# Shaping a nanobody against a DUF3006 family protein

The surface this nanobody covers includes a helical stretch of its target, a DUF3006 family protein from Oscillospiraceae, where leucines lie beside charged side chains. None of these binders has been made or assayed, so every structure and binding effect is a computed prediction.

Target sequence: MFYSVDRIEGPLAVLQDDEGENRTVPLAELPEGLREGDVLCREGESWRPAPEERDRRRAELQALLDRLTGK

Starting nanobody: QVQLQESGGGLVQPGGSLRLSCAASGFTSSNLIYSWVRQAPEKGLEWVSTITGRGGTTYYKDSVKGRFTVSRDNAKNTLYLQMNSLKPEDAAQYYCARLDVYFIDRSLYYTELRGQGTQVTVSS

A model of the two together, with the target as the first chain:
């Protein structure tokens, strides 16, 4: 169960889940140091960083861009 | 139903300039990909340029690099293509496309929006 940080607006983060739905979560409930594009997993009622999934997603997005641009 | 609306096409002499616009709806996200593609009569679609995310990375087909500039105005949700030094080979119907990228179960998926296009004609 992964969520991506779509954007950060003041004290709030907008997260996107695996079905593309957005939800707003206070930054106080999230791990420190989050940036847009970071990935979280839900562990019970806690949020944990998922940097390996973030890196995998970045690689897949780059592969899509390479296909679109003729690489 | 969300649509993209292109504008700014027209007739121009070789060496001239045009600026295409694409009005887009939706939110700002690092997972959006915008592209310009074009189609000349009796030819397939040809990729022209791509810009990613907020203030993002730009990509160009080699034959337009240095002459075309893709950009976004995030406040207006508008995509632009500045076309300079136009050549007869640039004449085509130009479309903007937006890919909304998301991940389901570690797999990448996207949905695509594409406008109806705007015509660029370069007469010699």
């Amino acid at each position: 169960m992964f969520y991506s940080v779509d954007r950060i607006e003041g004290p709030l983060a907008v997260l996107q889940d695996d079905e593309g739905e957005n939800r707003t979560v206070p930054l106080a409930e999230l791990p420190e140091g989050l940036r847009e594009g970071d990935v979280l997993c839900r562990e019970g009622e806690s949020w944990r960083p998922a940097p390996e999934e973030r890196d995998r997603r970045r690689a897949e997005l780059q592969a899509l861009l390479d296909r679109l641009t003729g690489k | 139903q969300v649509q993209l609306q292109e504008s700014g096409g027209g007739l121009v002499q070789p060496g001239g300039s045009l600026r295409l616009s694409c009005a887009a709806s939706g939110f700002t996200s690092s997972n959006l990909i915008y592209s310009w593609v074009r189609q000349a009569p009796e030819k397939g679609l040809e990729w022209v340029s791509t810009i990613t995310g907020r203030g993002g990375t730009t990509y160009y087909k080699d034959s337009v690099k240095g002459r075309f500039t893709v950009s976004r105005d995030n406040a207006k949700n508008t995509l632009y293509l500045q076309m300079n030094s136009l050549k007869p080979e640039d004449a085509a119907q130009y479309y903007c496309a937006r890919l909304d990228v998301y991940f389901i179960d570690r797999s990448l998926y996207y949905t695509e929006l594409r406008g109806q296009g705007t015509q660029v004609t370069v007469s010699s």

Numbering runs sequentially along each chain, without an antibody scheme. Mutated residues always belong to the nanobody, whose binding loops are CDR1, CDR2 and CDR3. Each mutant is built on and compared with the template, the best design so far.

## 1. Positions 29, 59 and 101

Ser29 grazes target Asp6, Tyr59 rests on target Thr69, and Val101 lies against target Leu61. What happens with arginine in place of Ser29, leucine in place of Tyr59 and phenylalanine in place of Val101?

The combination is predicted to be roughly neutral, so the template stays. Arg29 grazes target Gly20, Leu59 hardly reaches Thr69, and Phe101 keeps the Leu61 contact. Binder Arg106 also loses its close approach to the similarly charged target Arg56. Small gains and losses may cancel.

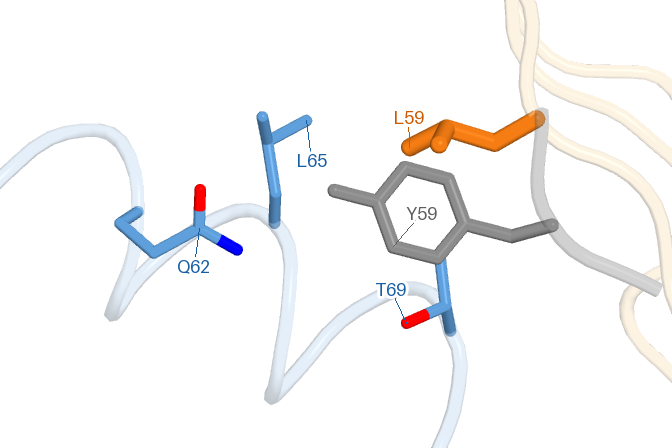
Leucine (orange) in place of Tyr59 (gray), with target Gln62, Leu65 and Thr69 (blue). Only one of the repeated predictions is pictured each time, with dashes for its possible hydrogen bonds; the text follows the consensus of the predictions, so the two can differ.

## 2. Positions 55, 105 and 109

Gly55 and Tyr109 have no lasting target contact, while Asp105 brushes target Asp18. How does the nanobody fare with aspartate in place of Gly55, serine in place of Asp105 and glutamate in place of Tyr109?

These mutations are predicted to impair binding. The mutant cannot be placed reliably on the target, so contacts offer no explanation. Added negative charge might suit this acid-rich protein poorly.

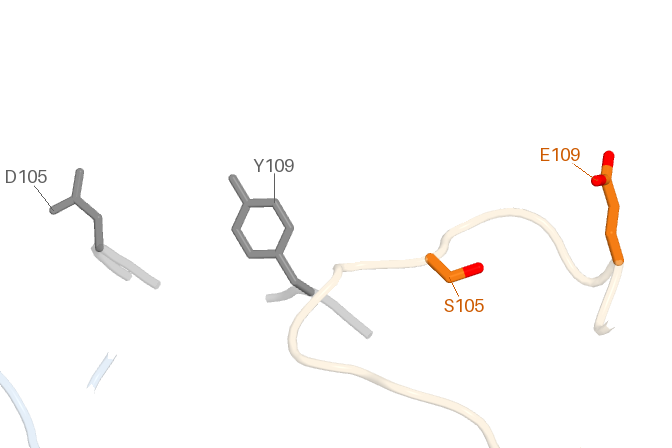
Serine in place of Asp105 and glutamate in place of Tyr109, overlaid on the template's pose.

## 3. Positions 106 and 109

In CDR3, Arg106 sits near another positive charge, target Arg56, and Tyr109 lacks a steady partner. What follows from glycine in place of Arg106 and threonine in place of Tyr109?

The pair is predicted to be deleterious, and no dependable complex emerges to show why. Removing a likely repulsion is evidently not enough in this combination.

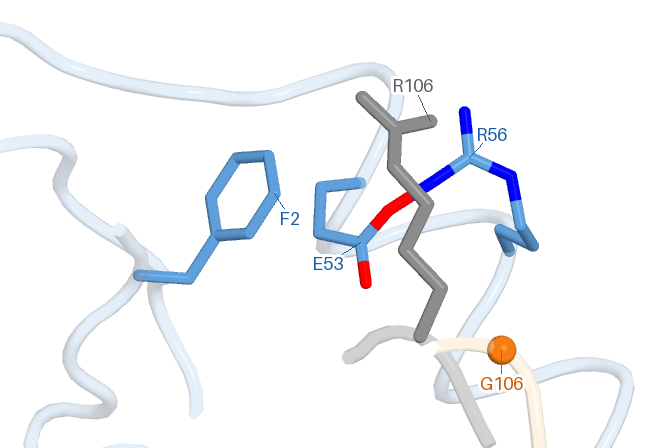
Glycine in place of Arg106, overlaid on the template's pose with target Phe2, Glu53 and Arg56.

## 4. Positions 28 and 109

Neither Thr28 in CDR1 nor Tyr109 in CDR3 consistently touches the target. What is the effect of leucine in place of Thr28 and glutamate in place of Tyr109?

The mutations are predicted to impair binding, and the nanobody's position is uncertain. Glu109 is shared with mutant 2, which makes it a suspect, though neither mutant isolates it.

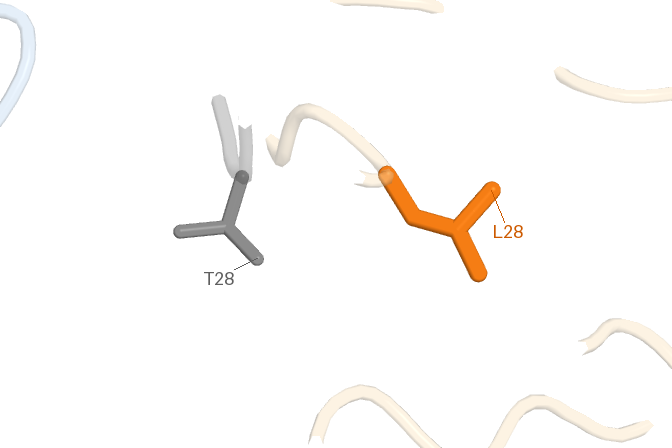
Leucine in place of Thr28, overlaid on the template's pose.

## 5. Positions 102, 105 and 106

Within CDR3, Tyr102 has no regular partner, Asp105 brushes target Asp18, and Arg106 lies near target Arg56. What about lysine in place of Tyr102, serine in place of Asp105 and glycine in place of Arg106?

Together they are predicted to improve binding greatly, and all three enter the template. Lys102 lies against target Gln16 and hydrogen-bonds to the backbone of target Gly20. Ser105 forms a backbone-to-backbone hydrogen bond with Asp18, and the Gly106 backbone bonds to Arg56.

Removing two like-charge pairings probably lets the loop settle close enough to use its backbone. Ser105 and Gly106 each appeared in an unsuccessful mutant, so their context seems to matter.

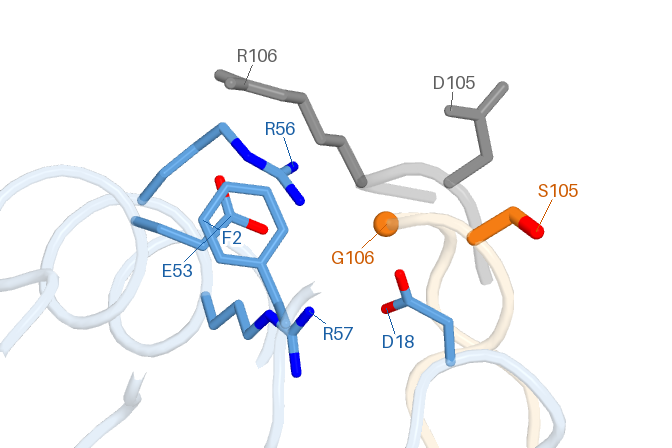
Glycine in place of Arg106 and serine in place of Asp105, with target Asp18, Glu53, Arg56 and Arg57.

## 6. Positions 28, 105 and 106

The backbones of Thr28, Ser105 and Gly106 now hydrogen-bond to target Arg7, Asp18 and Arg56, respectively. What results from leucine in place of Thr28, glycine in place of Ser105 and arginine in place of Gly106?

This set is predicted to be deleterious. Leu28 only skims Arg7, while Gly105 keeps the Asp18 bond and adds one to target Arg57. Arg106 retains the backbone bond and gains a salt bridge to target Glu53, but presses against Arg56.

That repulsion may unsettle the fit, since binder Ile33 loses target Leu64 and Leu68, and binder Leu108 loses its hydrogen bond to target Glu60.

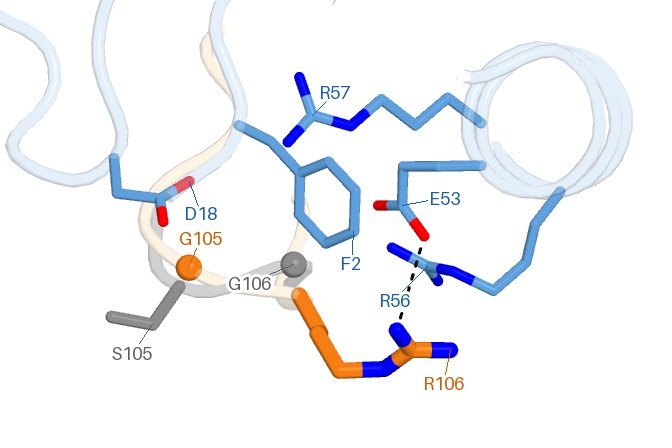
Arginine in place of Gly106 and glycine in place of Ser105, with target Asp18, Glu53, Arg56 and Arg57.

## 7. Positions 52, 107 and 109

Thr52 in CDR2 rests on target Leu65, Ser107 grazes target Glu60, and Tyr109 has no stable contact. How do tyrosine in place of Thr52, arginine in place of Ser107 and threonine in place of Tyr109 fare?

They are predicted to be beneficial, and this mutant becomes the template. Tyr52 spans target Leu61 and Leu65, and binder Leu108 now reaches Leu61 too. Arg107 only brushes target Arg56 and Glu60, while Thr109 remains unengaged. Fuller coverage of the leucines is the likeliest reason, although no mutation is tested alone.

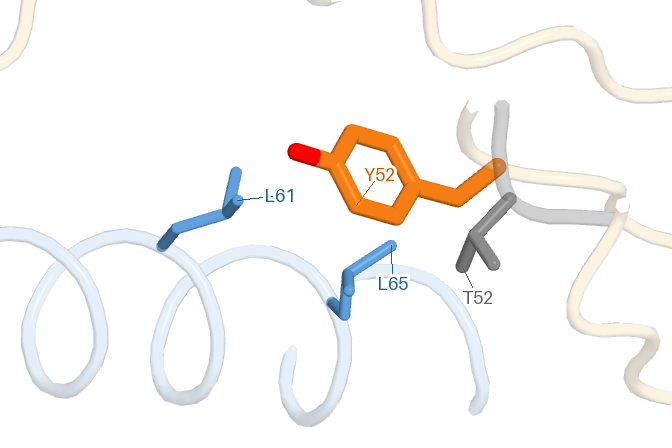
Tyrosine in place of Thr52, with target Leu61 and Leu65.

## 8. Positions 102, 104 and 107

Lys102 bonds to the backbone of target Gly20, Ile104 leans on target Glu19, and Arg107 skims target Arg56 and Glu60. What comes of arginine in place of Lys102, serine in place of Ile104 and glutamine in place of Arg107?

The trio is predicted to impair binding. Arg102 bonds to the Glu19 backbone and rests on Gly20, Ser104 merely grazes target Asp18, and Gln107 keeps the same light contacts. Binder Arg54 gains a salt bridge to target Asp6, but binder Phe103 loses Glu60 and binder Ser105 loses its Asp18 bond. Isoleucine's bulk may help seat the loop.

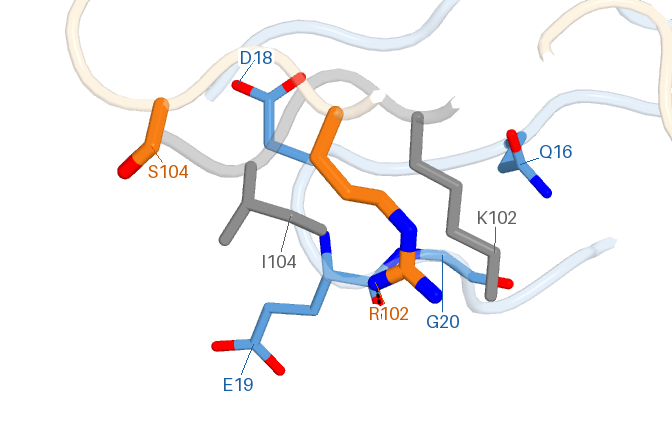
Arginine in place of Lys102 and serine in place of Ile104, with target Gln16, Asp18, Glu19 and Gly20.

## 9. Positions 27, 52 and 104

Phe27 lightly touches target Arg7, Tyr52 covers target Leu61 and Leu65, and Ile104 meets target Glu19. What happens with tyrosine in place of Phe27, tryptophan in place of Tyr52 and glutamate in place of Ile104?

The effect is predicted to be strongly deleterious. With no trustworthy arrangement to inspect, reasons are guesses: Glu104 could repel Glu19, and tryptophan could be too large for the space over the leucines.

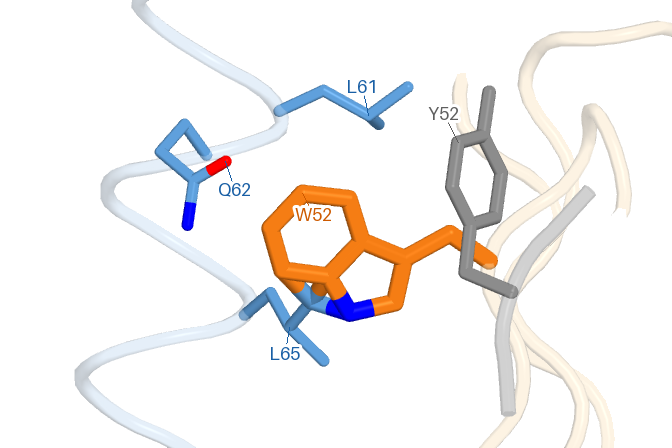
Tryptophan in place of Tyr52, with target Leu61, Gln62 and Leu65.

## 10. Positions 27, 31 and 108

Phe27 grazes target Arg7, and Asn31 brushes target Asp6 and Gln16. Leu108 nestles among target Glu60, Leu61 and Leu64, its backbone bonded to Glu60. What about isoleucine in place of Phe27, leucine in place of Asn31 and phenylalanine in place of Leu108?

These are predicted to impair binding severely. Ile27 has no steady contact, and Leu31 only skims Asp6. Phe108 meets target Arg57, Glu60 and Leu61 but gives up Leu64 and the hydrogen bond, while binder Phe103 loses Glu60. The ring probably fits poorly where the branched leucine sat.

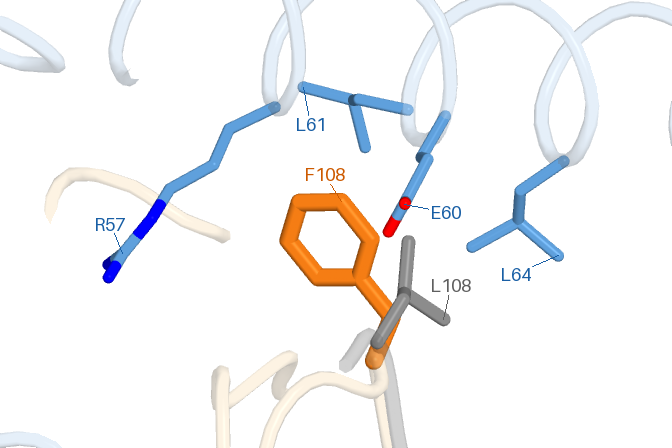
Phenylalanine in place of Leu108, with target Arg57, Glu60, Leu61 and Leu64.

## 11. Positions 27, 30 and 110

Phe27 skims target Arg7, Ser30 touches and hydrogen-bonds to target Asp6, and Tyr110 covers target Leu64. What follows from tyrosine in place of Phe27, glutamine in place of Ser30 and valine in place of Tyr110?

The change is predicted to be deleterious. Tyr27 gains a hydrogen bond to target Asn22, but Gln30 lies against target Asp6 and Glu36 without serine's bonds. Val110 scarcely reaches Leu64, and binder Leu108 loses target Leu61 and its bond to target Glu60. Losses on both strand and helix probably outweigh the gain.

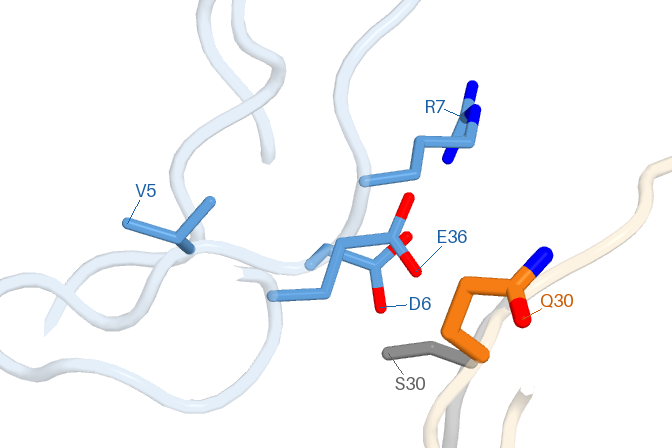
Glutamine in place of Ser30, with target Val5, Asp6, Arg7 and Glu36.

## 12. Positions 28 and 55

Thr28 only grazes target Arg7, and Gly55 has no lasting partner. What do aspartate in place of Thr28 and serine in place of Gly55 do?

The pair is predicted to improve binding, and both join the template. Neither new residue steadily touches the target. Elsewhere, binder Arg54 trades a salt bridge with target Glu36 for one with target Asp6, and binder Lys102 regains target Gln16. An indirect effect on loop shape is plausible, but the contacts leave the cause open.

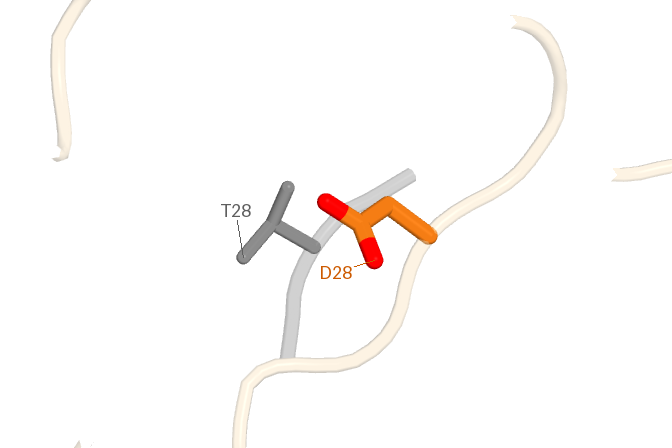
Aspartate in place of Thr28, with no target residue near enough to draw.

## 13. Positions 59, 107 and 110

Tyr59 rests on target Thr69 and Lys71, Arg107 brushes target Glu60, and Tyr110 covers target Leu64. How do histidine in place of Tyr59, isoleucine in place of Arg107 and alanine in place of Tyr110 fare?

They are predicted to be highly deleterious, leaving no reliable picture of the complex. As in mutant 11, shrinking residue 110 may uncover Leu64, though the other mutations could contribute.

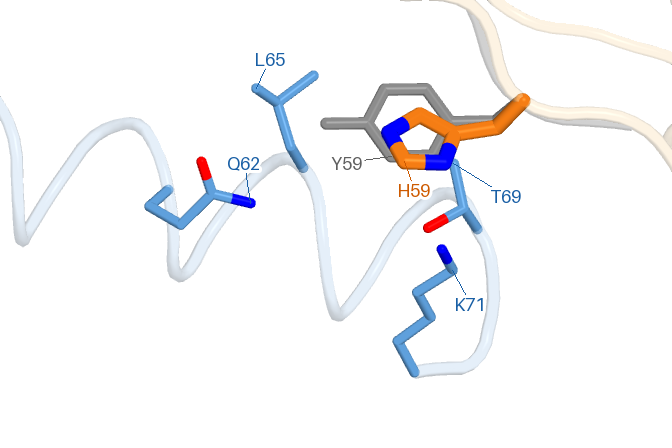
Histidine in place of Tyr59, overlaid on the template's pose with target Gln62, Leu65, Thr69 and Lys71.

## 14. Positions 59 and 103

Tyr59 meets target Thr69 and Lys71, while Phe103 lies along target Arg57 and Glu60. What results from leucine in place of Tyr59 and tryptophan in place of Phe103?

These mutations are predicted to impair binding. Trp103 contacts target Arg57 and Leu61 and hydrogen-bonds to Glu60, but Leu59 hardly reaches Thr69. Among other shifts, binder Thr50 loses Thr69, and the salt bridge from binder Arg54 returns to target Glu36. Leu59 was tolerated in mutant 1, so the larger ring may be shifting the interface, although the template has since changed.

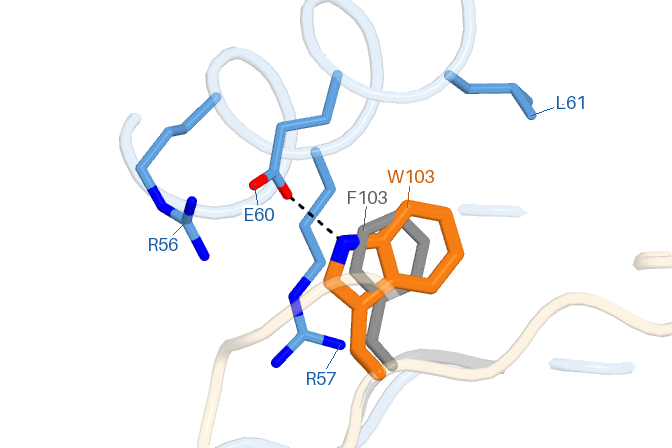
Tryptophan in place of Phe103, with target Arg56, Arg57, Glu60 and Leu61.

## 15. Positions 30, 54 and 103

Ser30 and Arg54 bond to the backbone of target Asp6, with which Arg54 also forms a salt bridge. Phe103 covers target Arg57 and Glu60. What about aspartate in place of Ser30, tyrosine in place of Arg54 and proline in place of Phe103?

The set is predicted to impair binding sharply, and no convincing placement is found. Adding an acid near Asp6 while removing its positive partner is probably unfavorable, and proline may distort CDR3.

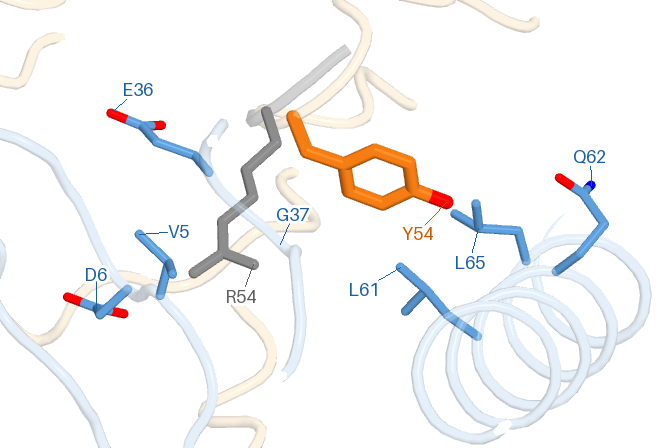
Tyrosine in place of Arg54, overlaid on the template's pose with target residues including Val5, Asp6, Glu36 and Gly37.

## 16. Positions 55, 106 and 107

Ser55 has no steady contact, the Gly106 backbone bonds to target Arg56, and Arg107 grazes target Glu60. What happens with glycine in place of Ser55, arginine in place of Gly106 and serine in place of Arg107?

This combination is predicted to be strongly deleterious. Contacts at positions 55 and 107 are unchanged. Arg106 keeps the backbone bond, touches target Phe2 and forms a salt bridge with target Glu53, yet again sits near Arg56. Binder Arg54 gains a salt bridge to target Glu36 but approaches target Arg7, while binder Thr50 and Lys102 lose target Thr69 and Gln16, respectively. Repulsion and lost packing plausibly outweigh the new bridges.

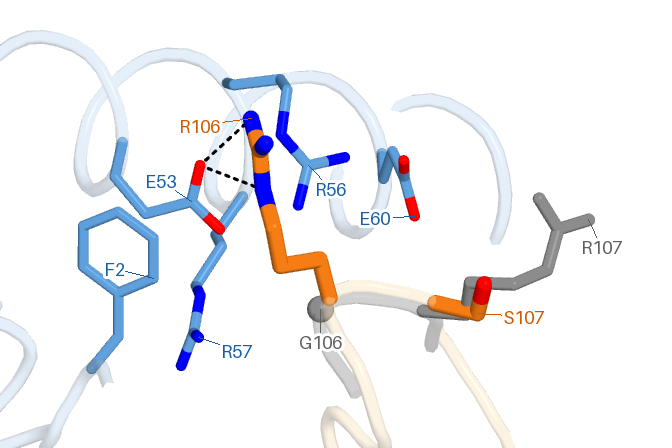
Arginine in place of Gly106 and serine in place of Arg107, with target Phe2, Glu53, Arg56, Arg57 and Glu60.

## What the target wants

Mutant 12 is the best design overall and is predicted to bind far better than the start. It carries Asp28, Tyr52, Ser55, Lys102, Ser105, Gly106, Arg107 and Thr109, and its interface is modelled with confidence.

Final nanobody: QVQLQESGGGLVQPGGSLRLSCAASGFDSSNLIYSWVRQAPEKGLEWVSTIYGRSGTTYYKDSVKGRFTVSRDNAKNTLYLQMNSLKPEDAAQYYCARLDVKFISGRLTYTELRGQGTQVTVSS

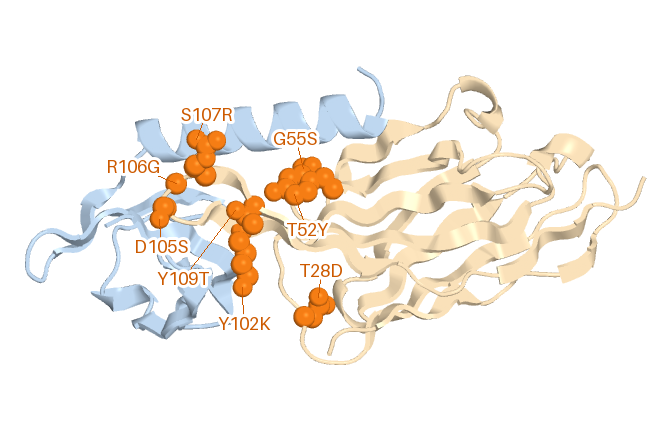
The final complex, with the target pale blue, the nanobody pale orange and side chains that differ from the start as orange spheres.

The predictions favor close-fitting hydrophobic cover for target Leu61, Leu64, Leu65 and Leu68, supplied by binder Ile33, Tyr52, Leu99, Val101, Leu108 and Tyr110. Binder Trp47, Thr50 and Tyr59 extend it to target Thr69, and binder Phe103 to target Arg57 and Glu60.

Around that patch, they favor small, uncharged residues at binder positions 105 and 106, whose backbones bond to target Asp18 and Arg56. Binder Lys102 and Ile104 offer aliphatic surface to target Gln16 and Glu19, while a small polar residue at 30 and a positive one at 54 suit target Asp6.

Because mutations came in groups, single-position lessons remain inferences. The predictions nonetheless argue against arginine at binder position 106, acids at 30, 104 or 109, larger rings at 52, 103 or 108, and small side chains at 110.